# Designing a nanobody against a putative Se/S carrier protein-like domain

Our target is the putative Se/S carrier protein-like domain-containing protein from Negativicutes.

Target sequence: MISFDSVHQSIKAEKVLGQNGMDFYVLPTPREIDISCGQCLLFKASQQVAIMQLFAVGKVRWSKLFRRIAVGQTYLYEKITEYGGSRGTTADI

Starting nanobody, numbered sequentially along its chain: EVQLVESGGGLVQPGGSLRLSCAASGFTVRDYAMSWVRQAPGKGLEWIGRIYTFGPLLYNPSLQSLVTISRDNSKNTLYLQMNSLRAEDTATYYCARLYSHRGRNSDYWGQGTTVTVSS

Modelled complex:
Amino acid sequence: MISFDSVHQSIKAEKVLGQNGMDFYVLPTPREIDISCGQCLLFKASQQVAIMQLFAVGKVRWSKLFRRIAVGQTYLYEKITEYGGSRGTTADI
Amino acid sequence: EVQLVESGGGLVQPGGSLRLSCAASGFTVRDYAMSWVRQAPGKGLEWIGRIYTFGPLLYNPSLQSLVTISRDNSKNTLYLQMNSLRAEDTATYYCARLYSHRGRNSDYWGQGTTVTVSS
Repeated sequence: MISFDSVHQSIKAEKVLGQNGMDFYVLPTPREIDISCGQCLLFKASQQVAIMQLFAVGKVRWSKLFRRIAVGQTYLYEKITEYGGSRGTTADI
Repeated sequence: EVQLVESGGGLVQPGGSLRLSCAASGFTVRDYAMSWVRQAPGKGLEWIGRIYTFGPLLYNPSLQSLVTISRDNSKNTLYLQMNSLRAEDTATYYCARLYSHRGRNSDYWGQGTTVTVSS
């Protein structure tokens, strides 16, 4: 799951992903993650590398990347990384 | 109106090479991810590869040594180069324009072109 700081970047992301046939869903930003743009994009982990490459080349400015983990009847959100944090470095969480 | 027309199919000998074309109209091929898919007689669909809008290519690992996908934006045309053809490569070959929005796919497919590999 990926968040955005602006509606403009969220819309740009949907266009880039849609034009590249990437499967994604739009969700309201979960209350347990930070206050950002009111929507997030959800996609399968198998698409993550391709999606991050498309965003880099398409100059989509996303905010945070999360793993959504099913726990019983609810979800936990584990932050993986942030935009502009460790570009070109592997020192991630 | 979106249209995709595949061509270049036919009979080819084992070990031969063939280039298929996919002429597009009603949209610009550069603006969409494009894909090649094939269906052998009596079998399901087999994905060959995808070219993204920004240039990256992704191939089916079992086919990647035999095929090359390219795009000529000036002719609005997608190509599939196939080498070292074998009888098992006999199939109908389709090109597709890929699009997805919020879990909804709106892919367009061509009519297909048939390749027969036979001695």

Every structure and binding outcome here is a computed prediction, with no measurement behind it.

## The binder's CDR loops

The interface with the target after Y32S/Y52W is predicted to be less stable. This mutant removes an aromatic ring from the binder's CDR1 and enlarges one in CDR2. Neither it nor the starting design can be placed reliably on the target, so we have no contacts to explain the result.

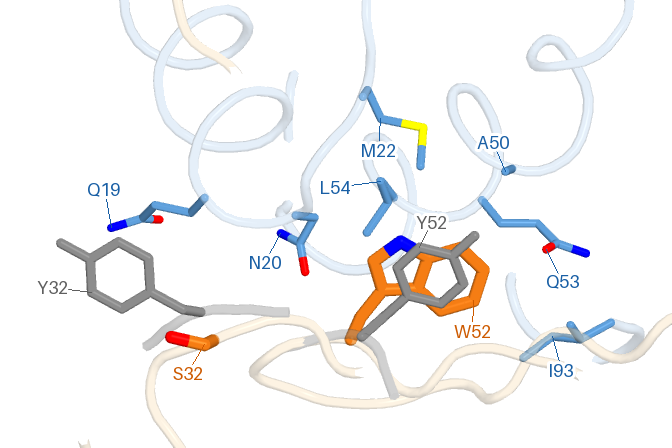
Y32S/Y52W, with old side chains in gray, new ones in orange and target residues, including Gln19, Asn20, Met22 and Leu54, in blue. Here and below, any dashes link polar atoms that lie close in one sampled model; the text follows the consensus of the predictions, so the two can differ.

Our next change is A33L/S100K, and the binder's modelled hold on the target is looser. Two small side chains, in CDR1 and CDR3, become larger, and one gains a charge. Crowding is possible, but we still have no trustworthy pose in which to check. We stay with the starting design.

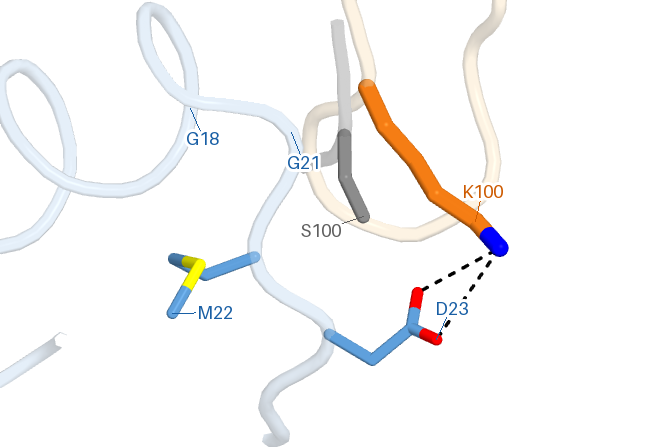
S100K with target residues Gly18, Gly21, Met22 and Asp23.

Consider G103N/N105R, which is predicted to improve binding. Now a credible pose appears. In CDR3, Asn103 forms a backbone-to-backbone hydrogen bond with target Phe24 and rests against target Tyr25, while Arg105 lies against target Asp23. A positive side chain beside an acidic one plausibly helps position the loop, although we cannot divide the credit between the swaps. We carry both forward as the best design so far.

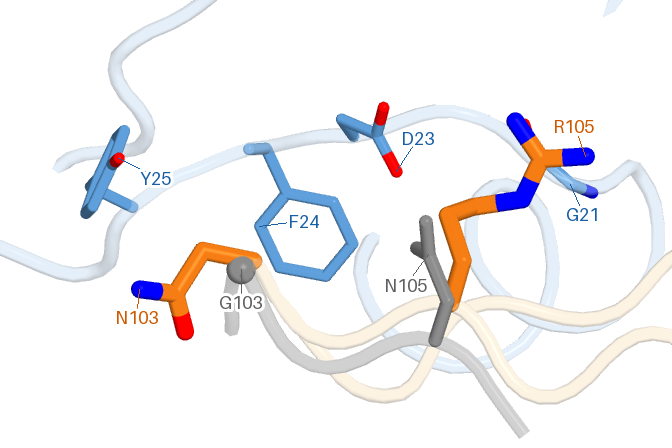
G103N/N105R with target residues Gly21, Asp23, Phe24 and Tyr25.

Following R102Y/N103L, the complex shows impaired binding in the prediction. Before these swaps, binder Arg102 makes a salt bridge with target Glu14 and touches target Phe24 and Val26, and both binder positions hydrogen-bond to the Phe24 backbone. Afterward, the pose is uncertain. Perhaps a rigid ring and a branched hydrophobic group fit badly where the two backbones run so close.

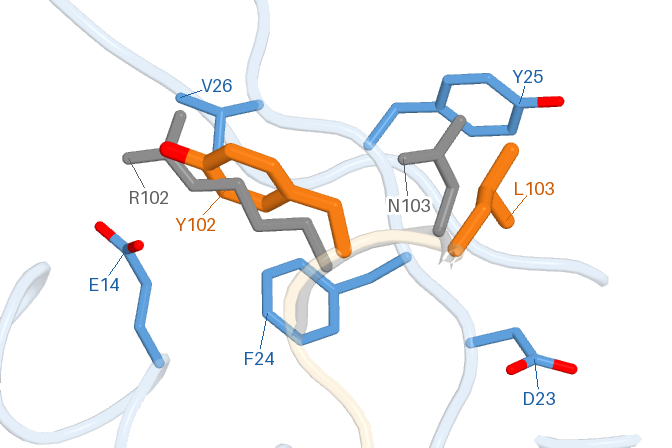
R102Y/N103L with target residues Glu14, Phe24, Tyr25 and Val26.

Modelling L98Y/Y99K suggests poorer binding to the target. Binder position 98, in CDR3, only grazes the surface as either leucine or tyrosine. The clearer difference is next door: Tyr99 lies against Gly18 and Gln19 of a target helix, whereas lysine merely brushes target Gly18 and Gly21. A flat ring probably covers this patch better than a flexible, charged chain.

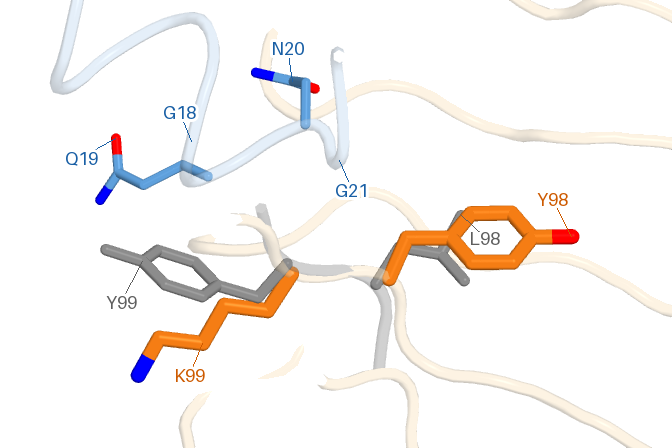
L98Y/Y99K with target residues Gly18, Gln19, Asn20 and Gly21.

## The target's helices and neighboring strand

After R50N/F54W, the modelled interface is less stable. In CDR2, Arg50 lightly touches target Asn20 and Met22, while the shorter asparagine finds no lasting partner. Binder Phe54 covers Gln53, Leu54 and Val57 on a second target helix, but tryptophan keeps only Val57. The bigger ring reaches less of the helix, and either loss could contribute.

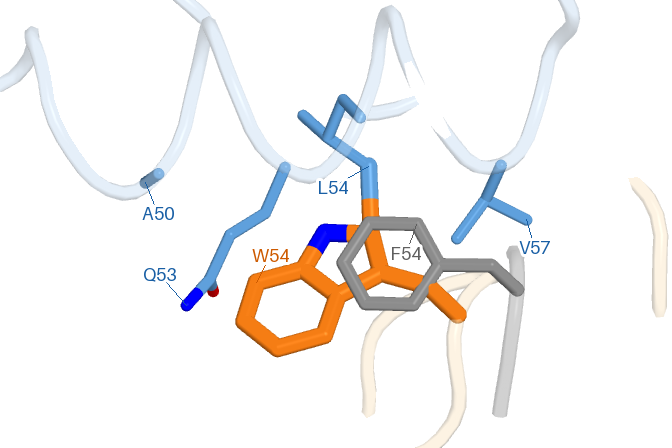
F54W with target residues Ala50, Gln53, Leu54 and Val57.

Now the change is Y99H/R102T, and the expected effect is a tighter hold on the target. Binder His99 keeps a ring against target Gly18, though it lets go of Gln19. Thr102 gives up arginine's salt bridge to target Glu14 and its contacts with target Phe24. It stays against target Val26 and now hydrogen-bonds to that residue's backbone. Binder Asn103 also gains a hydrogen bond to target Tyr25.

So a design can lose a salt bridge and still come out ahead, perhaps because a short hydroxyl side chain suits the edge of this strand. Both swaps enter the best design so far, their separate effects unknown.

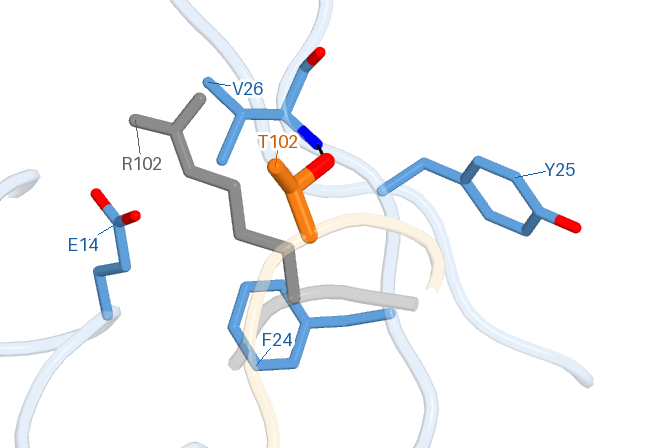
R102T with target residues Glu14, Phe24, Tyr25 and Val26.

Take T53Y/S100F, which is predicted to worsen binding sharply. Look at what these small binder residues do. Thr53, in CDR2, nestles against target Asn20 and hydrogen-bonds to it through both backbone and side chain. Ser100, in CDR3, sits against target Gly21 and bonds to the target backbone at Leu17, Gly18 and Met22. With the aromatic replacements, no dependable pose remains. They probably have too little room and cannot reproduce those short polar links.

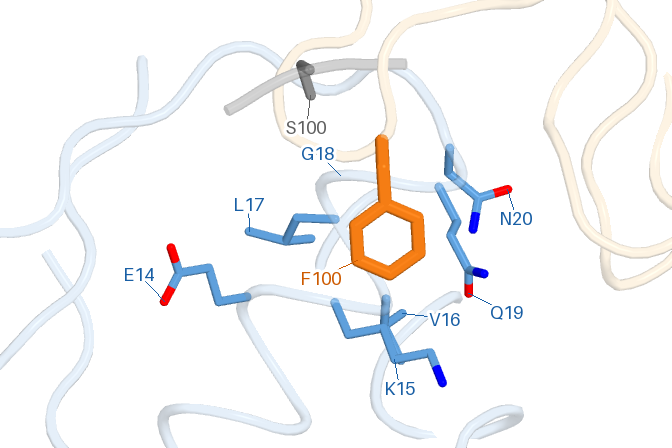
S100F laid onto the earlier design's pose, with target residues Glu14 through Asn20.

With A33Q/T102L, the complex shows severely impaired binding in the model. Binder Ala33 tucks against target Asn20 and makes a backbone hydrogen bond with target Gln19, an approach that glutamine may obstruct. Leucine, meanwhile, lacks the hydroxyl that binder Thr102 offers to target Val26. The mutant has no clear placement, so both explanations remain inferences.

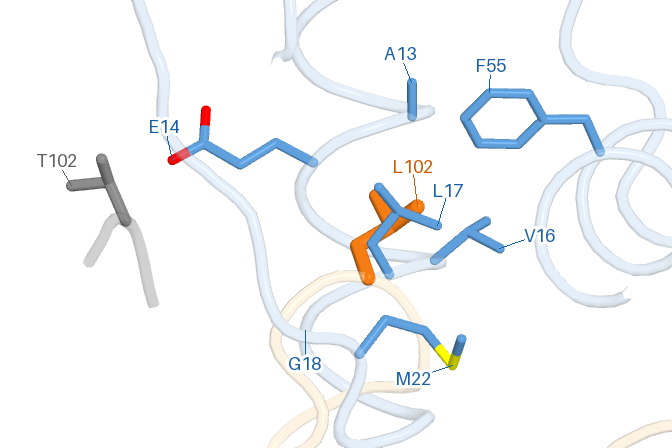
T102L laid onto the earlier design's pose, with target residues including Glu14, Leu17, Gly18 and Met22.

The interaction made by the F54L/S100G mutant is computed to lose much of its strength against the best design so far. Going in, binder Phe54 touches target Val57 and Gly58; coming out, the pose is unresolved. Leucine keeps that position hydrophobic, but glycine removes the binder's Ser100 hydroxyl, which bonds to the target backbone, and makes CDR3 more flexible. That makes S100G a reasonable suspect, though this pair does not isolate it.

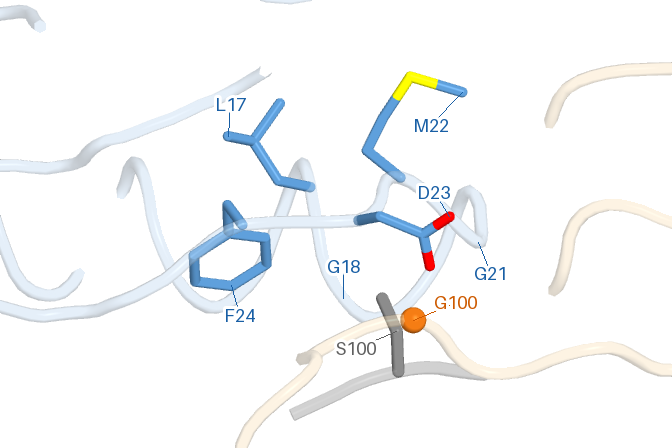
S100G with target residues including Leu17, Gly18, Gly21 and Met22.

The calculation for Y52G/N103P suggests far poorer binding. Glycine removes the CDR2 ring that lies against target Asn20 and Leu54. Proline restricts the CDR3 backbone and removes its amide hydrogen, just where Asn103 bonds to target Phe24 and Tyr25. Either could explain why the binder no longer settles into a convincing position.

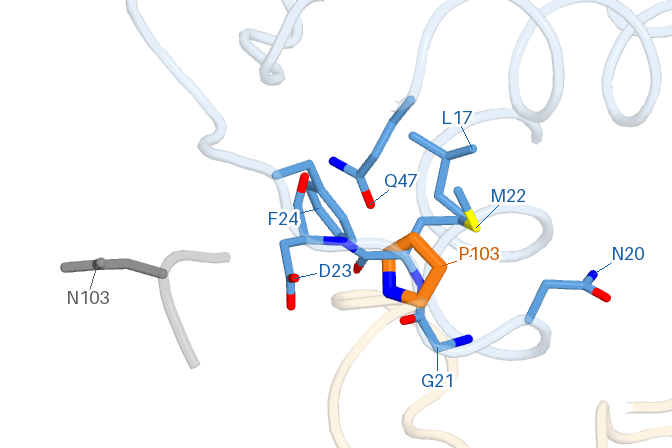
N103P laid onto the earlier design's pose, with target residues including Gly21, Met22, Asp23 and Phe24.

## Around target Gln53 and Phe24

The interface after F54I/P56Q is predicted to be more stable. Binder Ile54 keeps the contact with target Val57 and trades target Gly58 for Leu54, so a branched hydrophobic side chain meets others of its kind. Nearby in CDR2, Pro56 has no consistent partner, whereas glutamine hydrogen-bonds to target Gln53. The packing, the new bond or both may help, and we keep the pair.

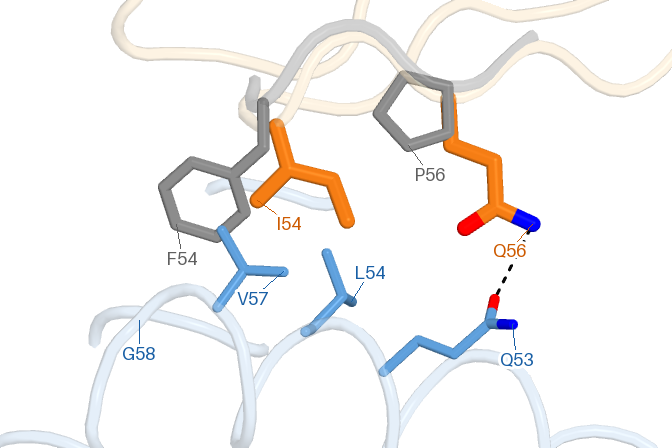
F54I/P56Q with target residues Gln53, Leu54, Val57 and Gly58.

Next comes Q56L/N103G, and the computed hold on the target is tighter. Binder Leu56 loses the hydrogen bond to target Gln53 and only skims that residue. Position 103 returns to its original glycine, giving up asparagine's contacts with target Tyr25 while retaining the backbone bond to target Phe24. These contacts do not explain the gain, but they show that the backbone bond needs no side chain. Both swaps join the best design so far.

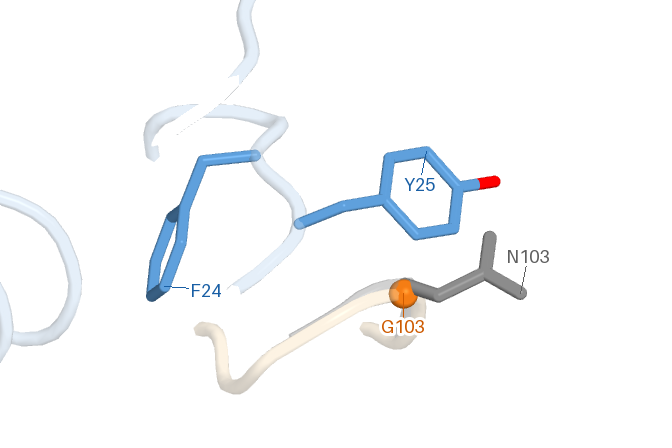
N103G with target residues Phe24 and Tyr25.

## From target Asn20 to Val26

Consider Y52S/R105T, which is expected to weaken binding greatly. Binder Tyr52 spans both target helices and the adjoining loop, touching Asn20, Met22, Ala50 and Leu54. Binder Arg105 forms a salt bridge with target Asp23 and a hydrogen bond to the backbone of target Gly21. The mutant yields no reliable pose. Serine and threonine are probably too short for these jobs, and threonine brings no charge.

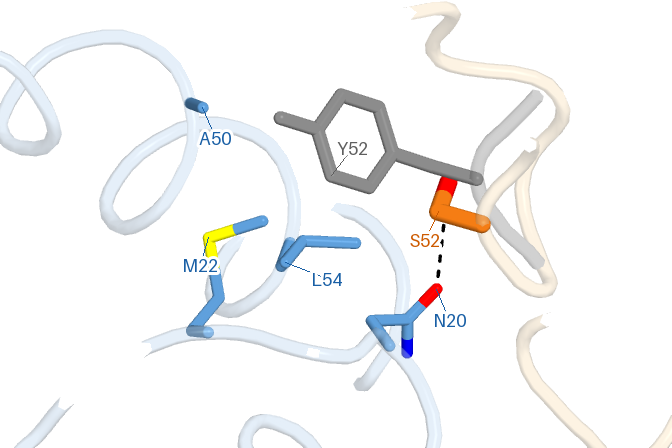
Y52S with target residues Asn20, Met22, Ala50 and Leu54.

Following S100Q/G103F, the modelled complex shows badly impaired binding. Binder Ser100 bonds to the target backbone at Gly18 and Met22, and Gly103 does so at Phe24. Once both grow, the placement becomes doubtful. This fits the idea that CDR3 needs compact residues where it approaches the target's main chain.

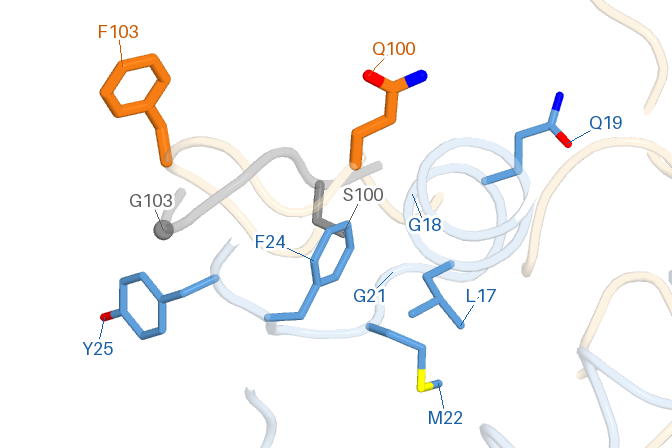
S100Q/G103F with target residues including Gly18, Gly21, Met22, Phe24 and Tyr25.

The T53Q/L98H mutant makes a far weaker predicted interaction than the best design so far. Binder Leu98 only brushes target Gly18, Gln19 and Gly21, while Thr53 is closely hydrogen-bonded to target Asn20. Glutamine is polar too, but its extra length may misplace the bonding groups. With no firm pose for the mutant, we cannot exclude a cost from the histidine.

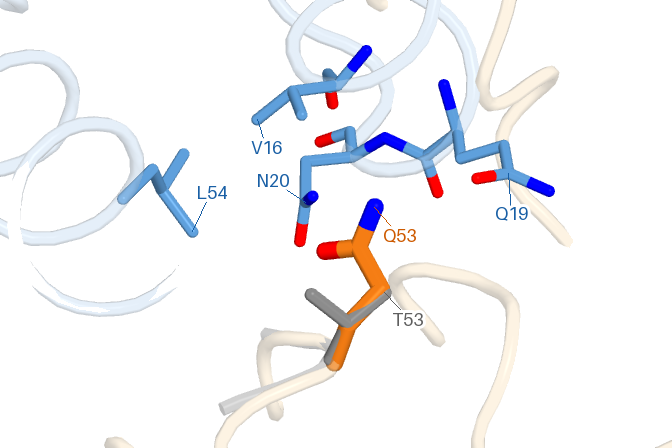
T53Q laid onto the earlier design's pose, with target residues Val16, Gln19, Asn20 and Leu54.

Modelling R50Y/T102S suggests much poorer binding to the target. Yet binder Tyr50 bonds to the backbone of target Asn20, as arginine does at this stage. Ser102 keeps threonine's contacts with target Tyr25 and Val26, hydrogen bond included, and binder Thr53 even gains a contact with target Gln19. The contacts leave this large loss unexplained, and we keep neither swap.

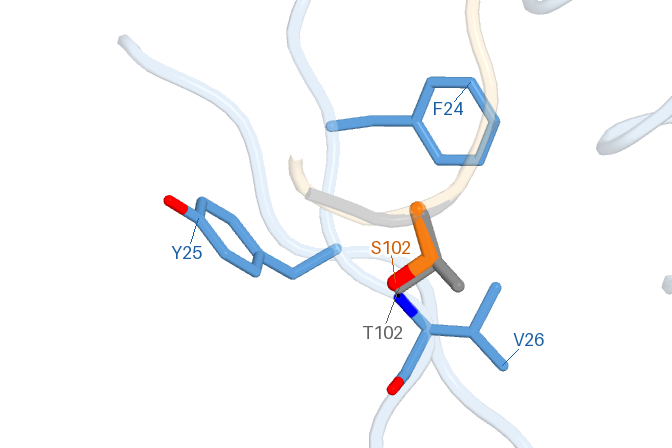
T102S with target residues Phe24, Tyr25 and Val26.

## The whole interface

The best design overall carries F54I/P56L/Y99H/R102T/N105R, with position 103 back at glycine. It is predicted to bind far better than the starting nanobody, and its interface is modelled with confidence.

Final sequence: EVQLVESGGGLVQPGGSLRLSCAASGFTVRDYAMSWVRQAPGKGLEWIGRIYTIGLLLYNPSLQSLVTISRDNSKNTLYLQMNSLRAEDTATYYCARLHSHTGRRSDYWGQGTTVTVSS

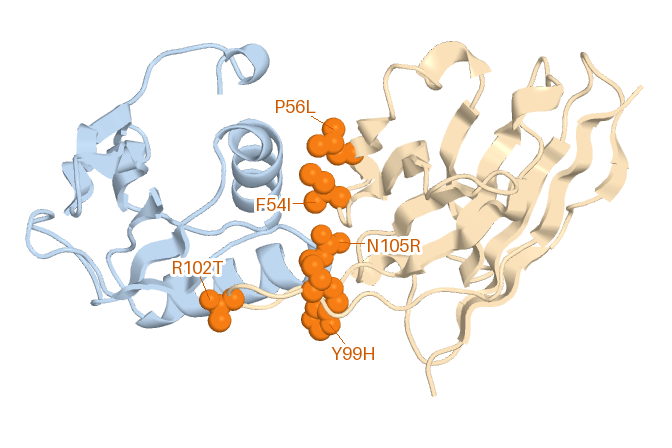
The whole final complex, with the target in pale blue, the binder in pale orange and side chains that differ from the start as orange spheres.

So what does this target want? Since the swaps come in pairs, our reading of each position is an inference. The predictions favor a binder that follows the target from Gly18 to Val26 and hydrogen-bonds to its exposed backbone. In CDR3, that means a ring such as histidine at 99, the small hydroxyl side chains of Ser100 and Thr102, glycine at 103, and a long, positive Arg105 reaching target Asp23.

Around target Gln19 and Asn20, they favor keeping the binder's Tyr32 and Arg50, a small Ala33, a short, polar Thr53 and an aromatic Tyr52 that reaches across to the second helix. Against that helix, they favor a branched hydrophobic isoleucine at binder position 54, while position 56 need not supply a hydrogen bond.

The predictions disfavor added bulk at binder positions 33, 53 and 100, tryptophan at 54, large hydrophobic residues at 102 or 103, proline at 103, and shortening Tyr52 or Arg105. Above all, they favor compact side chains where the two backbones meet, and long ones where there is a gap to span.